The target is ribosome maturation factor RimM from an unclassified Elusimicrobiota bacterium.

Target sequence: MRLLKIGYVVKPHGIKGVLTVNLTLGNIAAQHAEPGRKIYLEKSSDLCGPFEIISIQHHKNYLLVSTKEINSIEQAEKFCGYSVGAEAKKLPKGLYWIEDLVGCEVLSEKNETLGTVRDVVNAGPNTLYSVMTPDNREFLVPAIKQFIKKIDIAGKKITINAIPGLVESE

Starting nanobody, numbered sequentially rather than by an antibody scheme: QVQLVESGGGLVQAGGSLRLSCVVSGSIGRIVLLGWYRQAPGKQRELVAAINNVGILFYVDSVKGRFTISKDNAKKTVYLQMNSLKPEDTADYFCNLIQLRKSFEEVWGQGTQVTVSS

Predicted starting complex, target first:
């Protein structure tokens, strides 16, 4: 079972055991926290759960999470400072978690190292991989099937269909 | 504030060549990707070729070997050299850039029509 860390418990909300959870992975992480799904609370080597989500109130940078198992302010207070882990959704073929893509080595079709994925960004409707070269330059790769030939998450490698050109300064 | 102006389109017979130009003007931020897109009647706009800020070139398979993207930083111009043109290349061609200011911003040109006759 894979757990995605989506945030951490900051404080109780109210007296009925609702957790205030600050998000660390933004809106993508929030998609894993839905009624009926399970979360786990972890601090150091202490892993607690599962806790079944009953309801969620979404805010810009945090969630208010009600669970079946945590019903009092005293129970909620116990978990302040714990990391919140959600079971990773199984993605359709061709979709990837940003957490899995970041850190992958980017290779040309000739297996030449071009850099490492630093981030996945959007420019309007376009999804782009931000790649950091070994000499600390950042470049973008359009994340479309014609350019992204292979994604090997287990091997942490992404092969792109790229032709090296003349390097130009900004 | 940033403007992209395409030119060089027109009518050409199959097997011919055209060179598209796109002049970038105005208050330009940090350009990180320059590209050419095309849109045939009744179809979605699709990326054709792109060049990033470190000079890596990207081409879709249908134009690879026939089209060449390049840029001239001094003239603030990006080019698309289109050789061995086919009727299937008929489309409106659009210049596009992605720049970084506070966030990544996309800017489009008005387009130039390319028609390839049999």
């Amino acid at each position: 079972m894979r757990l995605l860390k989506i945030g951490y418990v900051v404080k109780p909300h109210g007296i009925k055991g609702v957790l205030t959870v600050n998000l660390t992975l933004g809106n993508i992480a929030a998609q894993h926290a839905e009624p009926g799904r399970k979360i786990y609370l972890e601090k150091s080597s202490d892993l607690c759960g599962p806790f079944e989500i009953i309801s969620i109130q979404h805010h810009k940078n945090y969630l208010l999470v009600s669970t079946k198992e945590i019903n009092s302010i005293e129970q909620a207070e116990k978990f302040c400072g714990y990391s919140v882990g959600a079971e990773a959704k199984k993605l359709p073929k061709g979709l990837y978690w940003i957490e899995d893509l970041v850190g992958c080595e980017v290779l040309s079709e000739k297996n030449e190292t071009l850099g490492t994925v630093r981030d996945v960004v959007n420019a309007g409707p376009n999804t782009l991989y931000s790649v950091m070269t070994p000499d600390n330059r950042e470049f973008l790769v359009p994340a479309i099937k014609q350019f992204i030939k292979k994604i090997d998450i287990a091997g942490k490698k992404i092969t792109i269909n790229a032709i090296p050109g003349l390097v130009e300064s900004e | 504030q940033v403007q992209l102006v395409e030119s060089g389109g027109g009518l050409v017979q199959a097997g011919g060549s055209l060179r598209l130009s796109c002049v970038v003007s105005g208050s330009i931020g940090r350009i990180v990707l320059l590209g050419w897109y095309r849109q045939a009647p009744g179809k979605q706009r699709e990326l054709v070729a792109a060049i990033n800020n470190v000079g890596i070139l990207f081409y879709v398979d249908s134009v690879k070997g026939r089209f060449t993207i390049s840029k001239d930083n001094a003239k603030k111009t990006v080019y698309l050299q289109m050789n061995s043109l086919k009727p299937e290349d008929t489309a409106d061609y659009f210049c596009n850039l992605i720049q970084l200011r506070k966030s990544f911003e996309e800017v489009w040109g008005q387009g130039t029509q390319v028609t390839v006759s049999s």

All structures and outcomes described here were computed, and none was measured in an experiment.

## Trial 1: Phe104 to Trp

All told, the Phe104 to Trp variant was predicted to bind about as well as the starting design. At this position in the binder's CDR3 loop, both rings rested against the target's Val121 and Leu140, so the larger one found no new partner. The starting design remained the template, the best design so far and the basis for the next trial.

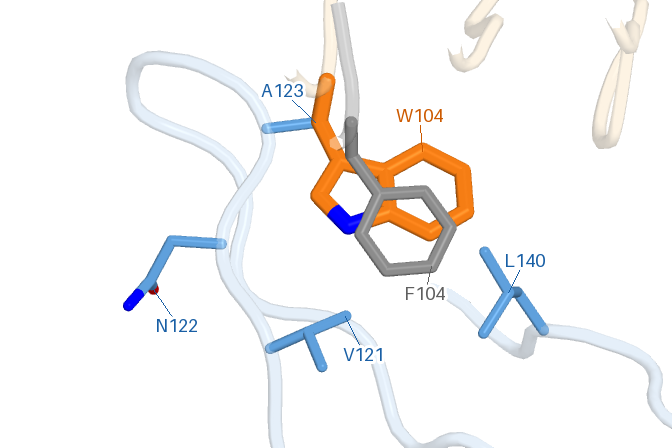
Binder Phe104 to Trp, with the old side chain in gray, the new one in orange, and target Val121, Asn122, Ala123 and Leu140 in blue. Here and below, any dashes link polar atoms that lie close in one sampled model; some don't hold up in repeat predictions, and the text doesn't count them.

## Trial 2: Arg30 to Tyr

Arg30 to Tyr, in the binder's CDR1, disfavored binding in the model. Arginine had only grazed the target's Glu170, and tyrosine could not be placed reliably. Losing a positive charge near that glutamate may have mattered, but so faint a contact explains little. Arg30 stayed.

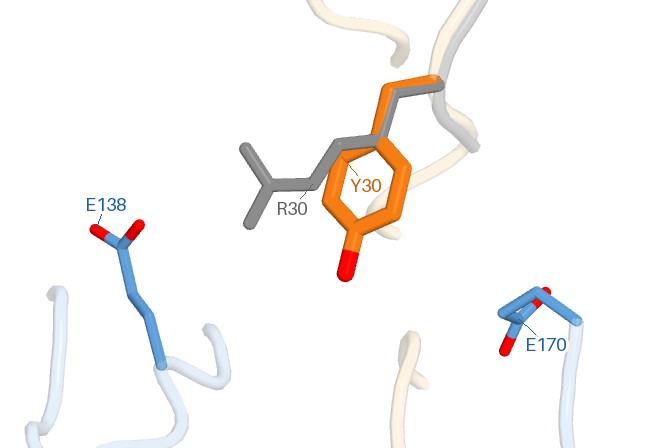
Binder Arg30 to Tyr, with target Glu138 and Glu170.

## Trial 3: Val54 to Tyr

The Val54 to Tyr variant was computed to bind about as strongly as the template and was not kept. Valine, in CDR2, lay against the target's Arg137 and Phe139. Tyrosine's placement was uncertain, leaving it unclear how the ring was accommodated.

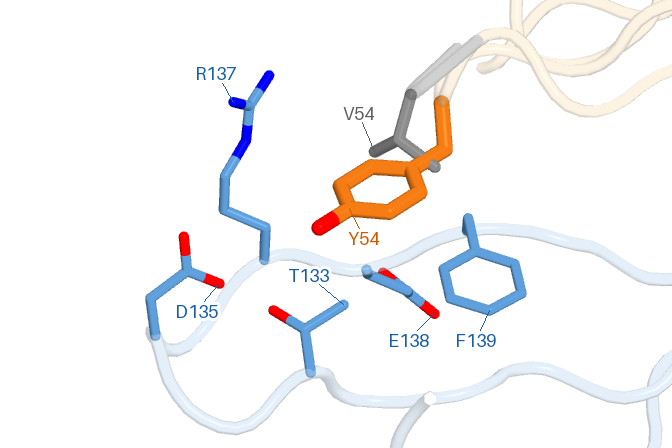
Binder Val54 to Tyr, with target Thr133, Arg137 and Phe139.

## Trial 4: Leu57 to Ala and Glu106 to Asp

With Leu57 to Ala and Glu106 to Asp, the binder was predicted to grip the target far more tightly. In CDR2, alanine gave up leucine's packing against target Ile163 but kept the backbone hydrogen bond to it. In CDR3, the shorter acid traded a hydrogen bond to target Asn126 for contact with target Gly124.

Binder Ile51, Phe58 and Val60 also gained contacts with target Gly165, Ile160 and Phe147, respectively. Smaller side chains may have let the surfaces settle closer, though neither substitution can be credited alone. Both entered the template.

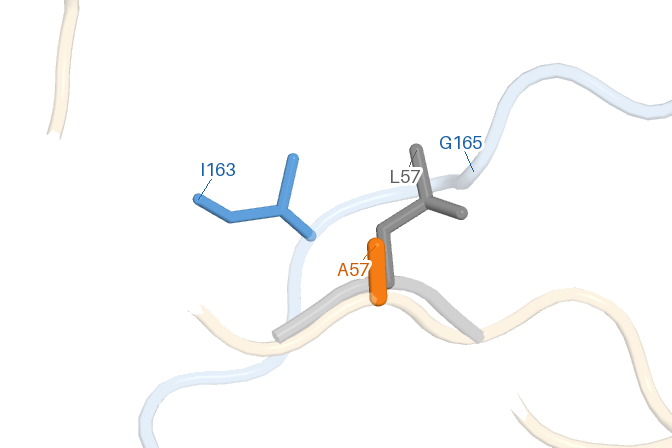
Binder Leu57 to Ala, with target Ile163 and Gly165.

## Trial 5: Val32 to Tyr and Ala57 to Pro

In the modelled complex, the variant with Val32 to Tyr and Ala57 to Pro bound far less favorably than the template. Val32, in CDR1, had touched target Leu140, while Ala57 paired its backbone with target Ile163. Neither replacement had a dependable position. Proline lacks the amide hydrogen that such pairing can require, and tyrosine may have been too bulky, but their effects could not be separated. Both were dropped.

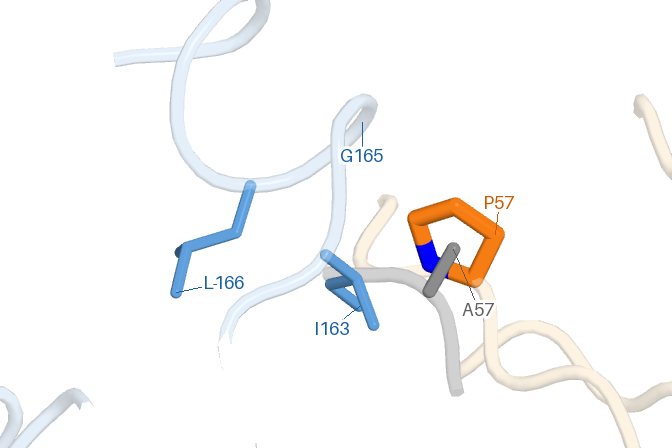
Binder Ala57 to Pro, with target Ile163, Gly165 and Leu166.

## Trial 6: Ile98 to Pro

Ile98 to Pro seemed to diminish predicted affinity sharply. This CDR3 isoleucine had nestled against the target's hydrophobic Ala123, Leu128 and Leu140. The model gave no trustworthy placement for proline, which plausibly both removed that packing and distorted the backbone. Ile98 was retained.

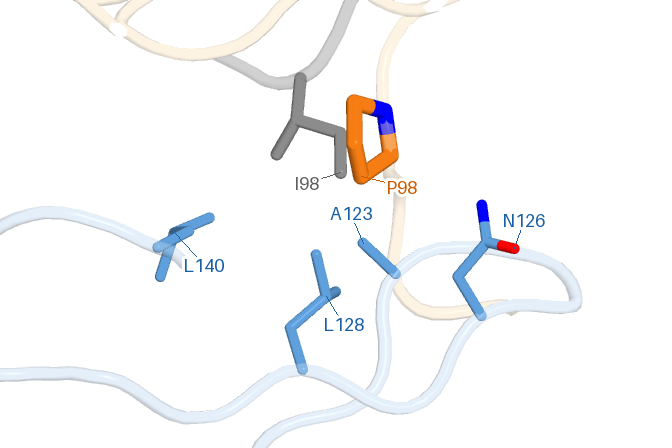
Binder Ile98 to Pro, laid onto the earlier design's pose, with target Ala123, Asn126, Leu128 and Leu140.

## Trial 7: Phe58 to Ile

Overall, the Phe58 to Ile variant was expected to bind more weakly. The CDR2 ring had spanned target Val141, Pro142, Phe147 and Ile160, whereas isoleucine reached only Pro142 and Phe147. Binder Val60 also lost target Phe147, and binder Asp61 lost its hydrogen bond to target Gln146, although binder Asn73 gained one to target Ser169. The shorter, branched side chain probably covered this patch less well, and it was discarded.

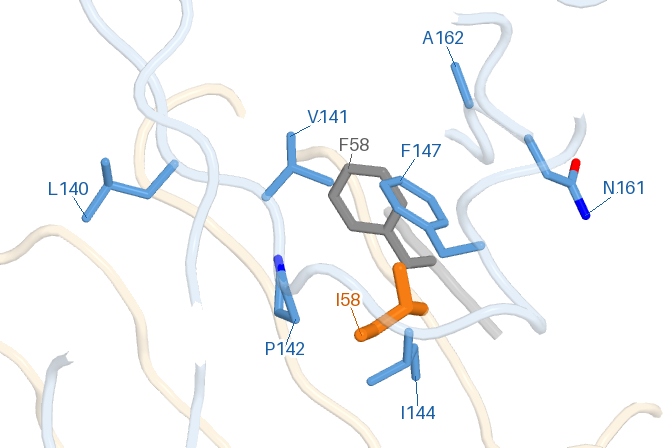
Binder Phe58 to Ile, with target Val141, Pro142 and Phe147.

## Trial 8: Val54 to Ile

Val54 to Ile had an essentially neutral influence on predicted binding. In this template, valine touched only Phe139 of the target, and isoleucine reached Arg137 as well. The extra contact apparently added little, consistent with tyrosine's earlier result here, so valine stayed.

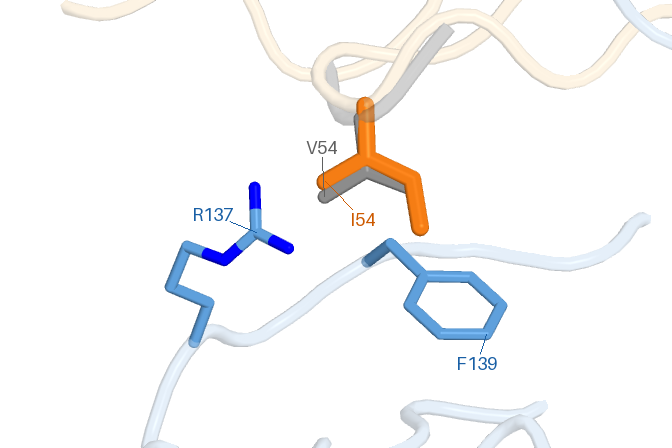
Binder Val54 to Ile, with target Arg137 and Phe139.

## Trial 9: Phe58 to Met and Phe104 to Tyr

The variant combining Phe58 to Met and Phe104 to Tyr was computed to bind more strongly than the template. Flexible methionine kept target Val141, Pro142 and Phe147, exchanging Ile160 for Asn161. Tyrosine still covered target Val121 and Leu140 and added a hydrogen bond to target Glu138, which phenylalanine's side chain cannot make.

Binder Tyr59 gained a backbone hydrogen bond to target Asn161, and binder Lys64 a salt bridge to target Glu109, while binder Val60 lost target Phe147. Either substitution could have supplied the benefit, and both were carried forward.

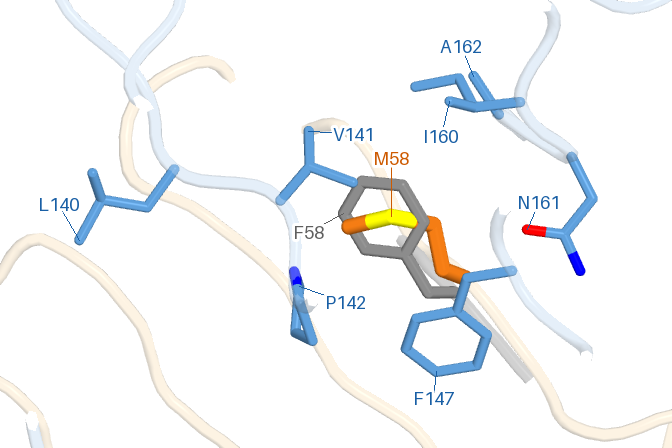
Binder Phe58 to Met, with target Val141, Pro142, Phe147, Ile160 and Asn161.

## Trial 10: Gly55 to Asp

The Gly55 to Asp form gripped the target more tightly in the model. This CDR2 position kept its backbone hydrogen bond with target Gly165 and now had a side chain to lay against target Val167. Meanwhile, target Glu168 left the similarly charged binder Asp72 and met framework residues Ser70 and Tyr79, hydrogen bonding to the serine. Both the added packing and the eased repulsion may have helped. Asp55 joined the template.

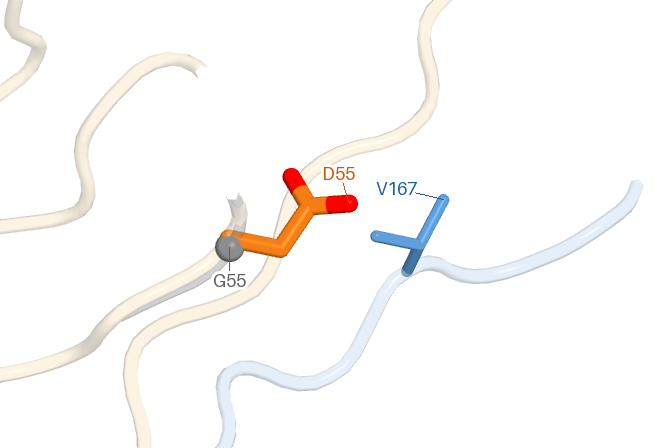
Binder Gly55 to Asp, with target Val167.

## Trial 11: Tyr59 to Leu

In simulations of the complex, the Tyr59 to Leu variant bound about as favorably as the template. Both CDR2 residues touched target Ile163 and made a backbone hydrogen bond to target Asn161, suggesting that the ring was dispensable. New contacts from binder Ala57 to target Ile163 and binder Val60 to target Phe147 brought no evident gain. Tyr59 remained.

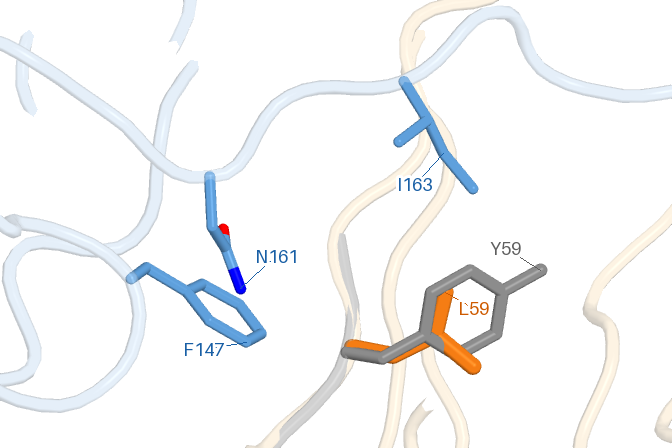
Binder Tyr59 to Leu, with target Phe147, Asn161 and Ile163.

## Trial 12: Val32 to Met

Val32 to Met appeared to enhance predicted affinity. Valine had touched only Leu140 on the target, while methionine extended to Glu138 too. Binder Ile98 also gained contact with target Leu140. A longer, flexible side chain probably filled out the packing along this target strand, and the substitution was adopted.

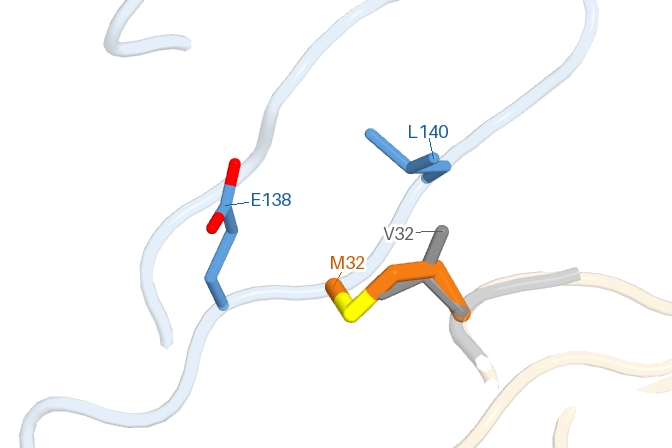
Binder Val32 to Met, with target Glu138 and Leu140.

## Trial 13: Asp106 to Tyr

On balance, the Asp106 to Tyr variant was predicted to bind much as the template did. Aspartate touched target Gly124, and tyrosine spread across Ala123, Gly124 and Pro125 of that loop. Binder Asn96 and Tyr104 gained target Pro125 and Ala123, respectively, but binder Ile98 lost target Ala123 and Leu140. The gains and losses may have cancelled, and Asp106 stayed.

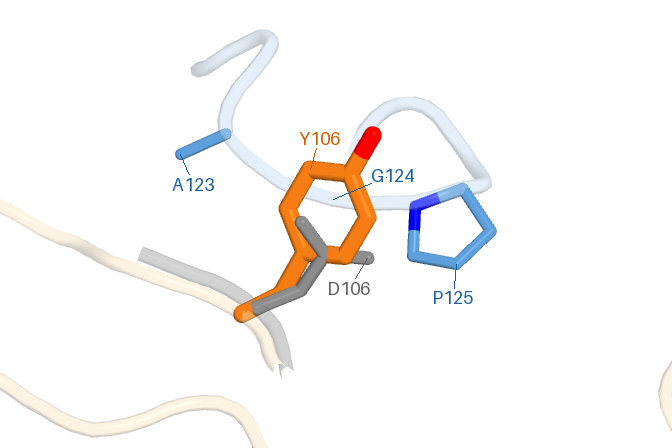
Binder Asp106 to Tyr, with target Ala123, Gly124 and Pro125.

## Trial 14: Asn53 to Arg

Asn53 to Arg, within CDR2, was roughly neutral for modelled binding. Arginine preserved the hydrogen bond to the backbone of target Glu138 but brought a positive charge near target Arg137. A new contact between binder Tyr104 and target Glu138 may have offset any repulsion. The template was unchanged.

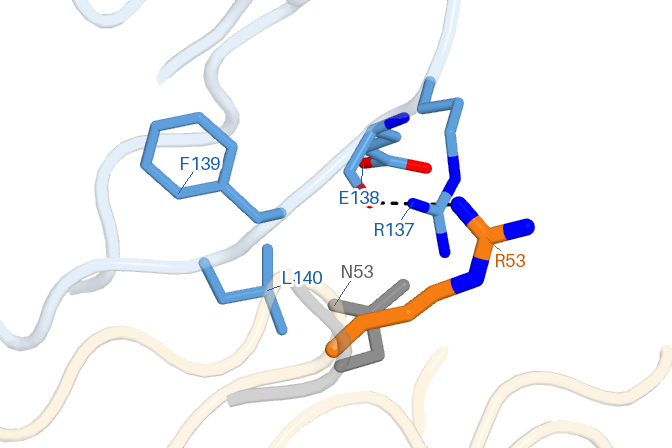
Binder Asn53 to Arg, with target Arg137, Glu138, Phe139 and Leu140.

## Trial 15: Asn52 to Lys and Asn53 to Asp

The variant carrying Asn52 to Lys and Asn53 to Asp was computed to bind far less strongly than the template. Lysine still touched target Phe139 but lost asparagine's hydrogen bond to the backbone of target Leu140. Aspartate lost the bond to target Glu138 and found no lasting partner. Binder Ile56 also lost target Leu114, while binder Met58 gained target Ala162.

Together, the substitutions probably loosened CDR2 from this target strand. Neither was kept.

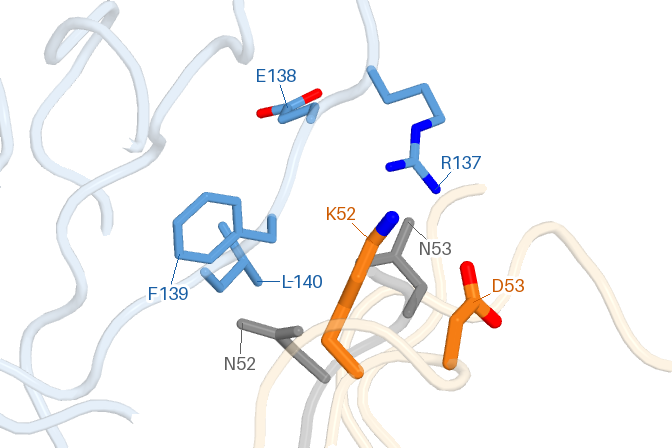
Binder Asn52 to Lys and Asn53 to Asp, with target Glu138, Phe139 and Leu140.

## Trial 16: Asn52 to Glu and Val54 to Gln

With Asn52 to Glu and Val54 to Gln, the binder was expected to grip less tightly. Glutamate kept contact with target Phe139 but lost the hydrogen bond to target Leu140. Glutamine touched target Arg137 in addition to Phe139, and binder Met58 traded target Pro142 for Ala162. Since position 54 had tolerated other residues, the missing bond was the likelier cause, though it was not isolated. Both were set aside.

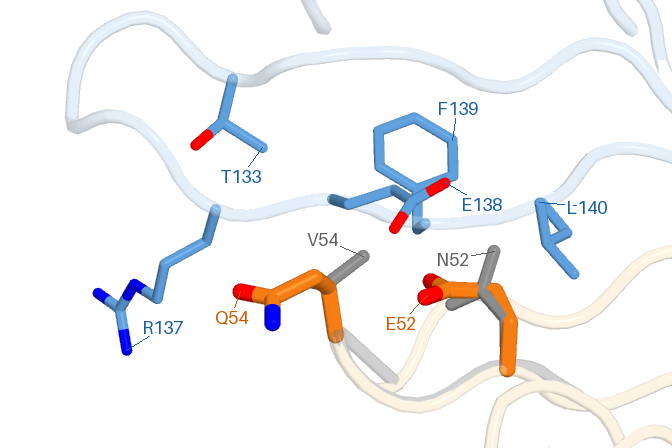
Binder Asn52 to Glu and Val54 to Gln, with target Arg137, Phe139 and Leu140.

## Trial 17: Tyr104 to His

In the modelled complex, the Tyr104 to His variant bound about as favorably as the template. Histidine lost target Val121 but retained contact with target Leu140 and the hydrogen bond to target Glu138. A smaller polar ring apparently sufficed, but without an advantage it was not adopted.

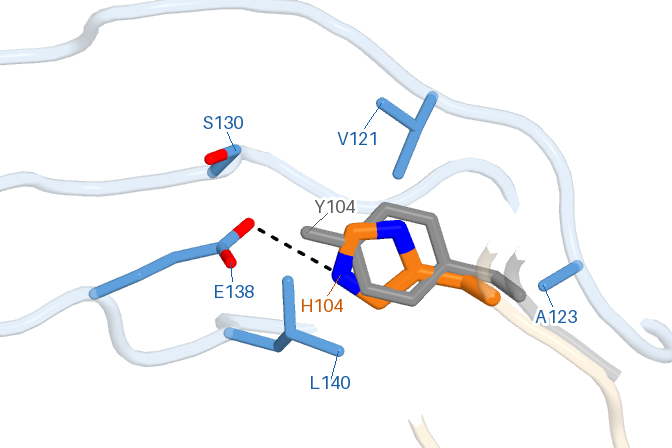
Binder Tyr104 to His, with target Val121, Glu138 and Leu140.

## Trial 18: Asn52 to Asp and Ala57 to Val

Asn52 to Asp with Ala57 to Val seemed to diminish predicted affinity. Aspartate stayed against target Phe139 but lost the bond to the backbone of target Leu140, plausibly because it lacks asparagine's hydrogen-donating amide. Valine kept the backbone pairing with target Ile163 and pressed against target Ile163 and Gly165. Binder Ile51 lost that glycine, and binder Met58 gained target Ala162. Crowding by valine may therefore have contributed too, and neither substitution was kept.

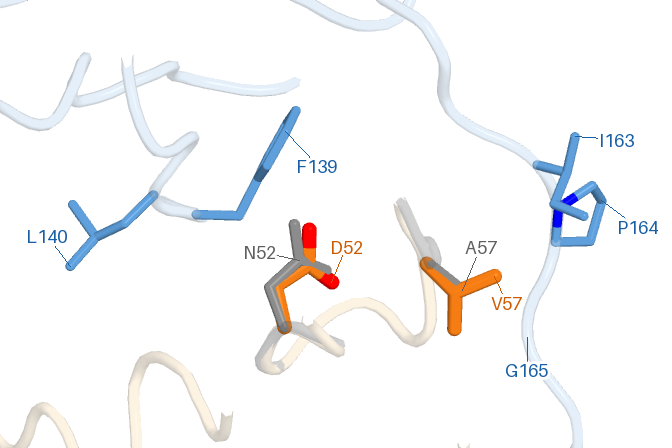
Binder Asn52 to Asp and Ala57 to Val, with target Phe139, Leu140, Ile163 and Gly165.

## The final design

The best design was the template from trial 12, carrying Val32 to Met, Gly55 to Asp, Leu57 to Ala, Phe58 to Met, Phe104 to Tyr and Glu106 to Asp. It was predicted to bind far better than the starting nanobody, with a confidently modelled interface.

Final sequence: QVQLVESGGGLVQAGGSLRLSCVVSGSIGRIMLLGWYRQAPGKQRELVAAINNVDIAMYVDSVKGRFTISKDNAKKTVYLQMNSLKPEDTADYFCNLIQLRKSYEDVWGQGTQVTVSS

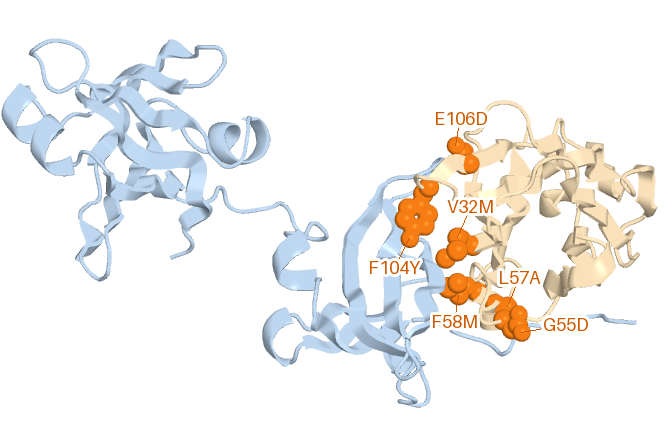
The final complex, with the target in pale blue, the binder in pale orange and the side chains that differ from the start as orange spheres.

## What RimM wants from a binder

The predictions favor a CDR2 fastened to the target's backbone, with binder positions 52, 53, 55 and 57 hydrogen bonding to target Leu140, Glu138, Gly165 and Ile163, respectively. Asn52 looks especially worth keeping: every replacement lost its bond and fared worse, although each came with a second substitution. Aspartate was preferred to glycine at 55, and a small alanine at 57 did well alongside Asp106.

Around these bonds, the predictions favor hydrophobic side chains with enough reach. Binder Met32 and Ile98 gathered around target Leu140, joined by a ring at 104, where tyrosine or histidine could also bond to target Glu138. At binder position 58, facing target Pro142 and Phe147, phenylalanine outperformed isoleucine, and methionine did well when paired with Tyr104.

They argue against proline at binder position 98, tyrosine at 30 and, less certainly, proline at 57 or tyrosine at 32. Larger side chains at 54 and 106, or tryptophan at 104, brought no predicted gain, even where they added contacts.